Binder design against a Clostridia methyltransferase

The target is a class I SAM-dependent methyltransferase from Clostridia.

Target sequence: MQSQLVFQEEKERERLRRQNLLLSQAEKPALEHFFKGKSELSVLDIGCNDGARTFHRFSDDRISRVIGLEYNQQLVERANSQYGNTKFSFYQMDVDRDSFSADFQKLCTEPEDREFDLICLSFVLMHLHDGEKLLRTLKNFLKKGGVIFITESNDRISTLAPDEKNLLGQFLDILKEDKYAGKRETGQAVPGWLTNCGYDHIHVWCKGISAAKGEQQQKEDIFQTFFSYLPEDVEILLAEEPDNRKYQDWQNWLKKNYEELQQLILSEESEITMGMQILSCERGSL

Starting minibinder: MRKFTEEQEKLLFSLYDMVLNYIESNPDATEDQIIAFIKIVYSGFRDWGVTEDEAIEFFLEKLKQR

Predicted structure:
Amino acid sequence: MQSQLVFQEEKERERLRRQNLLLSQAEKPALEHFFKGKSELSVLDIGCNDGARTFHRFSDDRISRVIGLEYNQQLVERANSQYGNTKFSFYQMDVDRDSFSADFQKLCTEPEDREFDLICLSFVLMHLHDGEKLLRTLKNFLKKGGVIFITESNDRISTLAPDEKNLLGQFLDILKEDKYAGKRETGQAVPGWLTNCGYDHIHVWCKGISAAKGEQQQKEDIFQTFFSYLPEDVEILLAEEPDNRKYQDWQNWLKKNYEELQQLILSEESEITMGMQILSCERGSL
Amino acid sequence: MRKFTEEQEKLLFSLYDMVLNYIESNPDATEDQIIAFIKIVYSGFRDWGVTEDEAIEFFLEKLKQR
């Protein structure tokens, strides 16, 4: 039991390390553009998980203060233990609660301590009940000229070639309905939300995390990051609802197709892109 | 309207989905407001070999066909 928990922690840490590497590749040019020529930057990272990605993304010398917010208290405790210092602090917070604004203001009692140059949300809005409300609230936590940086999935531009059976499409159709994977179409609504909230200089670009023919380590990292957790999600869903016909069908699909999909992705001749959207915007008028 | 590559079409339809979401959330939006929104969202797709005018034409034509 304890050895199984230790194996789960080690496997999860390795998955997060691979995830951090892949996501950093996709967003690094845009973040570098924002950081260039600046110093003493303050960052609010929403959805910081165990802090590993937050630490690796923002260890830059141009950044002087980083606050990470995470719903799971145990992950926050690990984040502070592993990465906490005078620059990095991590706090438990439910940003989907109606009380979020008041709770955060109690955390940062001085007004200047609750305003940031950069607020990041990576794969966060897709898990929220009311993402537009959060974006409206976050305007109050941006400095003048402050920027929000948002990353969401974009399955419409994900590709796998060859894929004669469309196994990628079938897998993504299951993920779209997996409540633990989040609302994967949220990125399509975000530009409108930002517009409605009065943000300025809204930029959208579609990016991909890609592996070309022969890029075998990149393909392994993509597989472990984006494809490895659905079997566990389906096991959990069936444990919660053993008689659910949809979840039984998903389990059967995985038994029949998951290994073949893995072999296609990891094949030397395959090309894969996992689609995502990066959005940036400025505070605008309050 | 010219033919687009398969990849260009995927991006155009991704942007069109954003326009549809905007219209559904803003039923009173004027054509000028819809065009302004298209320009905001399109600015990120510039490097994909589709011009802003081509994208606007594509989306307005698709909206007429609804």

Every structure and outcome here is a computer prediction, not a laboratory measurement.

What happens when the binder takes E to R at position 9 and F to I at position 59? Neither E9, in helix 1, nor F59, in helix 3, keeps steady contact with the target. The predicted effect is positive, and this variant becomes the incumbent, the design that later steps build on and are compared with. The new residues also lack steady contacts, although binder S25 gains a hydrogen bond to target N196. Any benefit is presumably indirect, and neither replacement can be singled out.

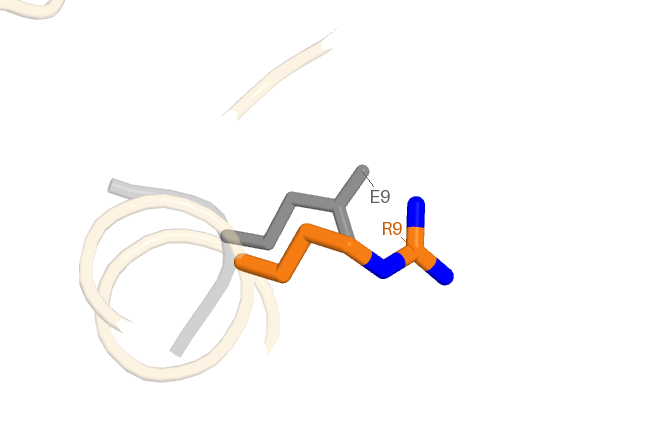
E to R at position 9, with the old side chain gray and the new one orange; target residues, blue in close-ups, are too distant to appear. Only one of the repeated predictions is pictured each time, with dashes for its possible hydrogen bonds; some don't hold up in repeat predictions, and the text doesn't count them.

How does I to Y at position 40 fare? Binder I40, in helix 2, rests against target I202. The variant scores far below the incumbent and is dropped. It has no reliable placement on the target, which suggests that a broad, rigid ring fits poorly beside I202.

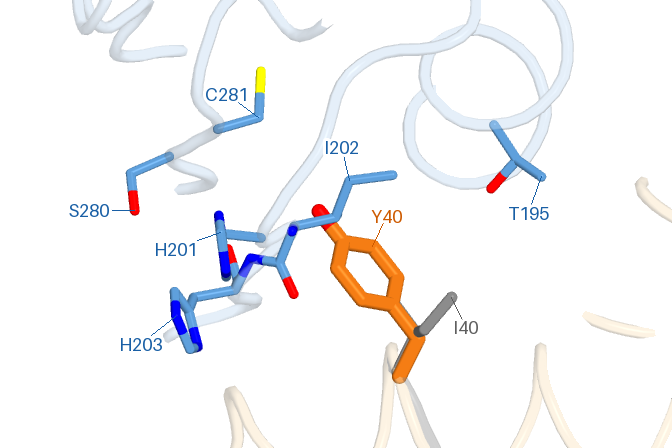
I to Y at position 40, overlaid on the earlier pose, near target T195, H201, I202 and H203.

What about N to E at position 26 with V to S at position 41? The binder's loop residue N26 hydrogen-bonds to target N196, while V41, in helix 2, grazes target P191 and V204. The modelled interface deteriorates sharply, and no dependable pose emerges. Glutamate may disturb the hydrogen bond, or serine may be too polar for its hydrophobic neighbours.

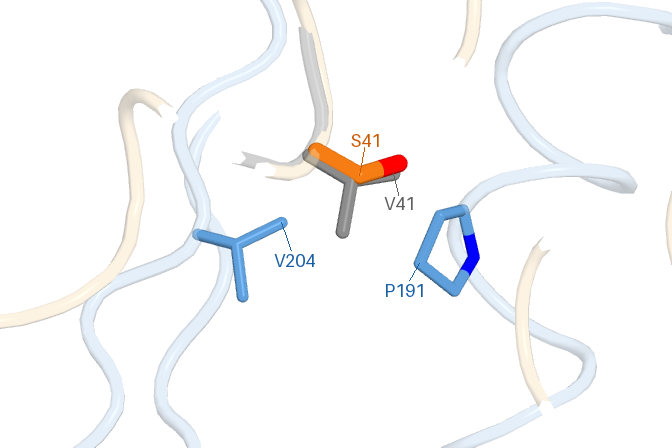
V to S at position 41, overlaid on the earlier pose, with target P191 and V204.

What follows from N to Y at position 26 together with I to Y at position 40? The old residues contact target N196 and I202, respectively. This pair is expected to reduce affinity greatly, and the binder's position is left uncertain. Y40 has a similar effect alone, so the step says little about Y26.

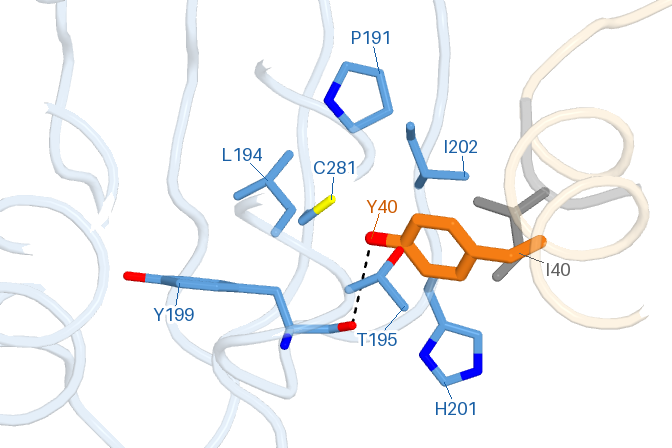
I to Y at position 40, among target P191, T195, Y199 and I202.

How does the binder respond to V to Y at position 41 and F to W at position 45? V41 lightly brushes target P191 and V204, and F45, in the loop after helix 2, lies against target C206. The predicted effect is strongly negative. The binder docks differently, with Y41 on target V204 and W45 on target P191 and G192. The added bulk probably cannot fit the earlier arrangement.

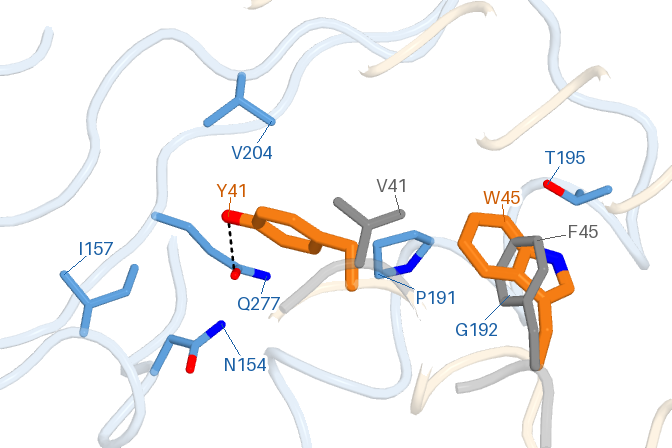
V to Y at position 41 and F to W at position 45, with the old binder overlaid on the new pose, near target P191, G192 and V204.

Where do F to H at position 37 and S to K at position 43 lead? Both sit in helix 2, where F37 covers target P191 and G192 and S43 just reaches target I202, H203 and V204. The variant scores below the incumbent. H37 retains only P191, K43 skims H203, and binder S25 loses its hydrogen bond to target N196. A smaller, more polar ring may cover this surface less well, though the lysine could also contribute.

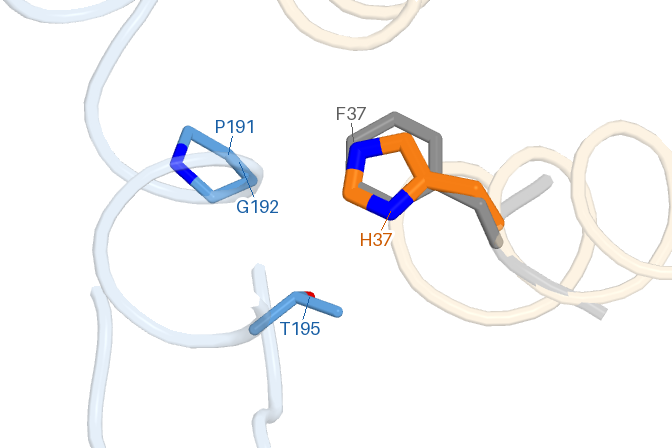
F to H at position 37, with target P191, G192 and T195.

What comes of F to R at position 37 plus G to F at position 44? F37 lies over target P191 and G192, and the binder's loop residue G44 shares a backbone hydrogen bond with target V204. The variant is predicted to bind far more weakly, with no trustworthy pose. Plausible causes are a charge on a nonpolar patch and a bulky ring where the backbones meet.

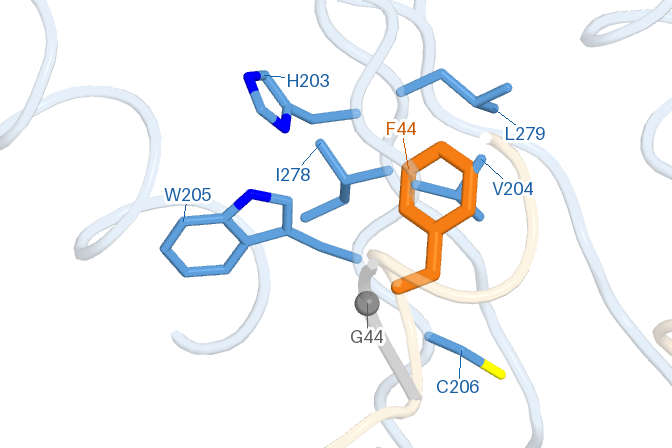
G to F at position 44, overlaid on the earlier pose, beside target H203, V204, W205 and C206.

What about I to K at position 40 with F to I at position 45? The old side chains touch target I202 and C206, respectively. The modelled interface improves, and both replacements enter the incumbent. K40 still leans on I202 and adds a hydrogen bond to the backbone of target Y199. I45 meets target V204 and K207, and binder L11 also reaches K207. Lysine's flexible carbon chain may preserve packing while its tip finds a polar partner, but the credit cannot be divided between the replacements.

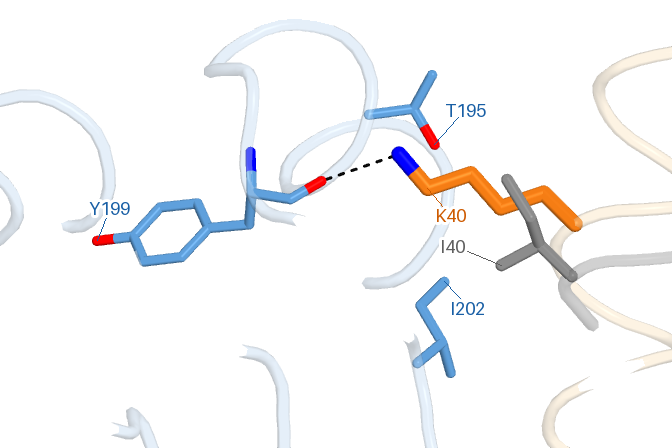
I to K at position 40, with target T195, Y199 and I202.

How do V to I at position 41 and G to S at position 44 fare? V41 now grazes target P191 and I202, while G44 holds its backbone bond to target V204. The pair is expected to reduce affinity, so the incumbent stays. I41 makes the same faint contacts, whereas S44 touches V204 without the backbone bond. Binder K40 loses target Y199 and binder I45 loses V204, although binder W48 gains target K207. The close backbone approach may depend on glycine's small size and flexibility, though this step does not isolate it.

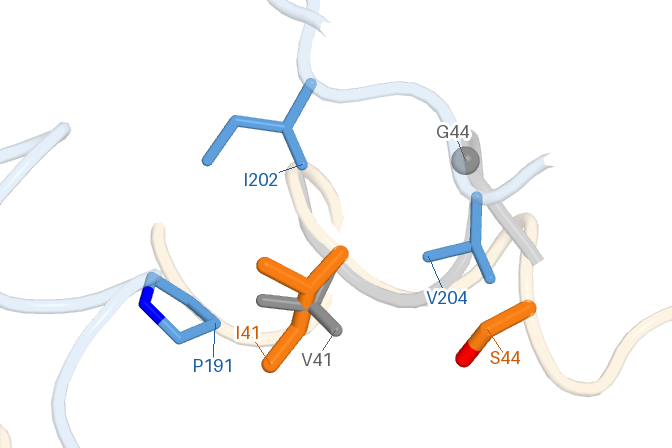
G to S at position 44 and V to I at position 41, with the old binder overlaid on the new pose, near target P191, I202 and V204.

What is the effect of M to H at position 18 and K to F at position 40? M18, in helix 1, nestles against target Q188 and P191, and K40 engages target Y199 and I202. The variant scores far below the incumbent and cannot be placed reliably. This fits the earlier trouble with a ring at position 40, although histidine may also be a poor substitute for flexible, nonpolar methionine.

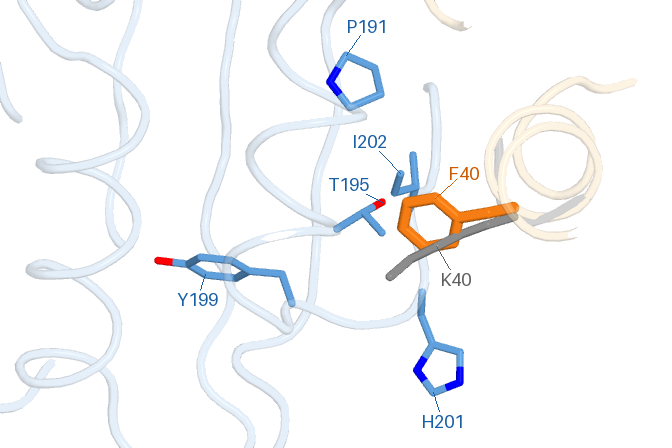
K to F at position 40, overlaid on the earlier pose, near target T195, Y199, H201 and I202.

What does I to N at position 45 do alone? I45 sits against target V204 and K207. The variant is predicted to bind more tightly and becomes the incumbent. N45 hydrogen-bonds to the backbone of target V204 and C206 and rests against C206. Binder L11 trades target K207 for C206, binder M18 and V41 gain packing with target V204 and P191, respectively, and binder K40 loses its bond to target Y199. An amide can both donate and accept hydrogen bonds, which likely suits the exposed backbone of this target strand.

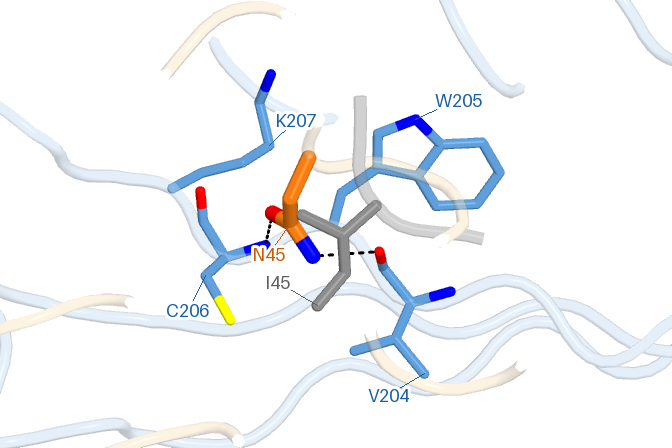
I to N at position 45, with target V204, W205, C206 and K207.

And F to Y at position 37? F37 now spans target P191, G192 and T195. The predicted effect is strongly negative, leaving no dependable pose. Tyrosine adds only a hydroxyl, so the likely problem is a lack of room, or of a hydrogen-bond partner, for that group.

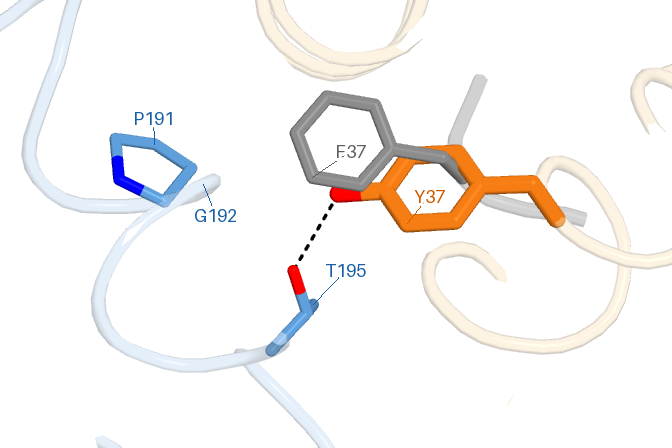
F to Y at position 37, with target P191, G192 and T195.

How does N to T at position 26 compare? N26 hydrogen-bonds to target N196. Predicted binding is essentially unchanged, and the incumbent keeps its asparagine. T26 bonds to the same partner, suggesting that either short polar side chain can serve.

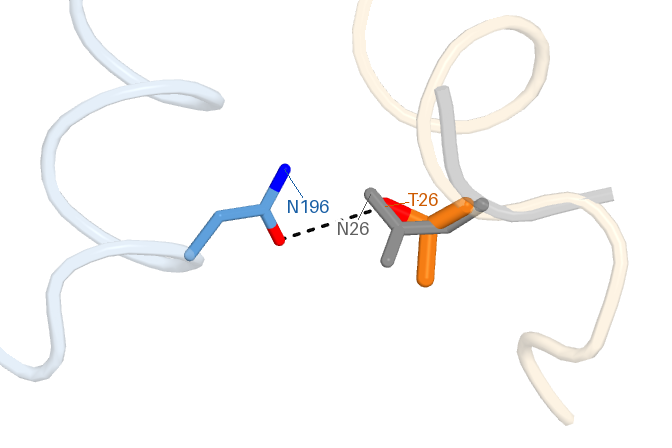
N to T at position 26, with target N196.

What happens with S to A at position 14 and M to F at position 18? In helix 1, S14 hydrogen-bonds to target N154, and M18 contacts target Q188, P191 and V204. The modelled interface deteriorates greatly. The binder shifts, A14 merely brushes target K207, and F18 keeps methionine's partners while adding target Q277 and L279. Other contacts form, including a backbone bond from binder G44 to target I202, but binder K10, L11 and F13 leave target T159, C206 and R156, respectively. The missing hydroxyl, the larger ring or both may unseat helix 1.

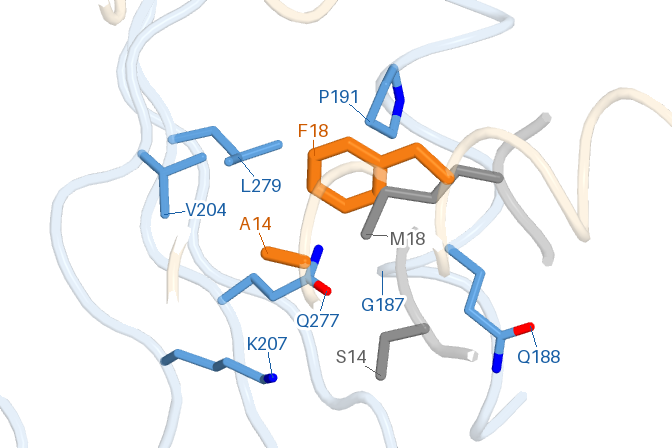
M to F at position 18 and S to A at position 14, near target Q188, P191, V204, K207, Q277 and L279.

The best design overall carries R9, K40, N45 and I59. It scores far above the start, and its interface is predicted with confidence.

Final sequence: MRKFTEEQRKLLFSLYDMVLNYIESNPDATEDQIIAFIKKVYSGNRDWGVTEDEAIEFILEKLKQR

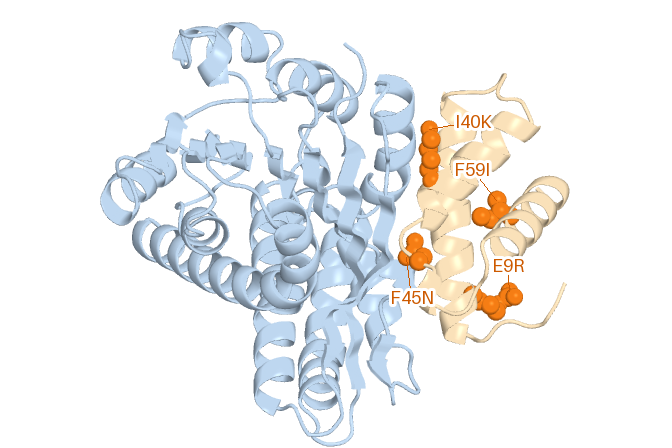
The final complex, with the target pale blue, the binder pale orange and side chains that differ from the start as orange spheres.

The predictions favor a binder that pairs with the target strand around V204 and C206, using glycine at position 44 and asparagine at 45, with L11 and W48 packed nearby. They also favor nonpolar cover for target P191 from binder M18, F37 and V41. Polar contacts surround this core: binder S14 bonds to target N154, binder D17 forms a salt bridge with target R156, binder S43 bonds to target H203, and binder S25 and an asparagine or threonine at 26 meet target N196. At binder position 40, lysine or isoleucine can lie against target I202.

The clearest thing to avoid is tyrosine at binder position 37 or 40. With less certainty, because the replacements come in pairs, the predictions also disfavor histidine or arginine at 37, phenylalanine at 40, larger rings at 41 and 45, and the tested departures from S14, M18 and G44.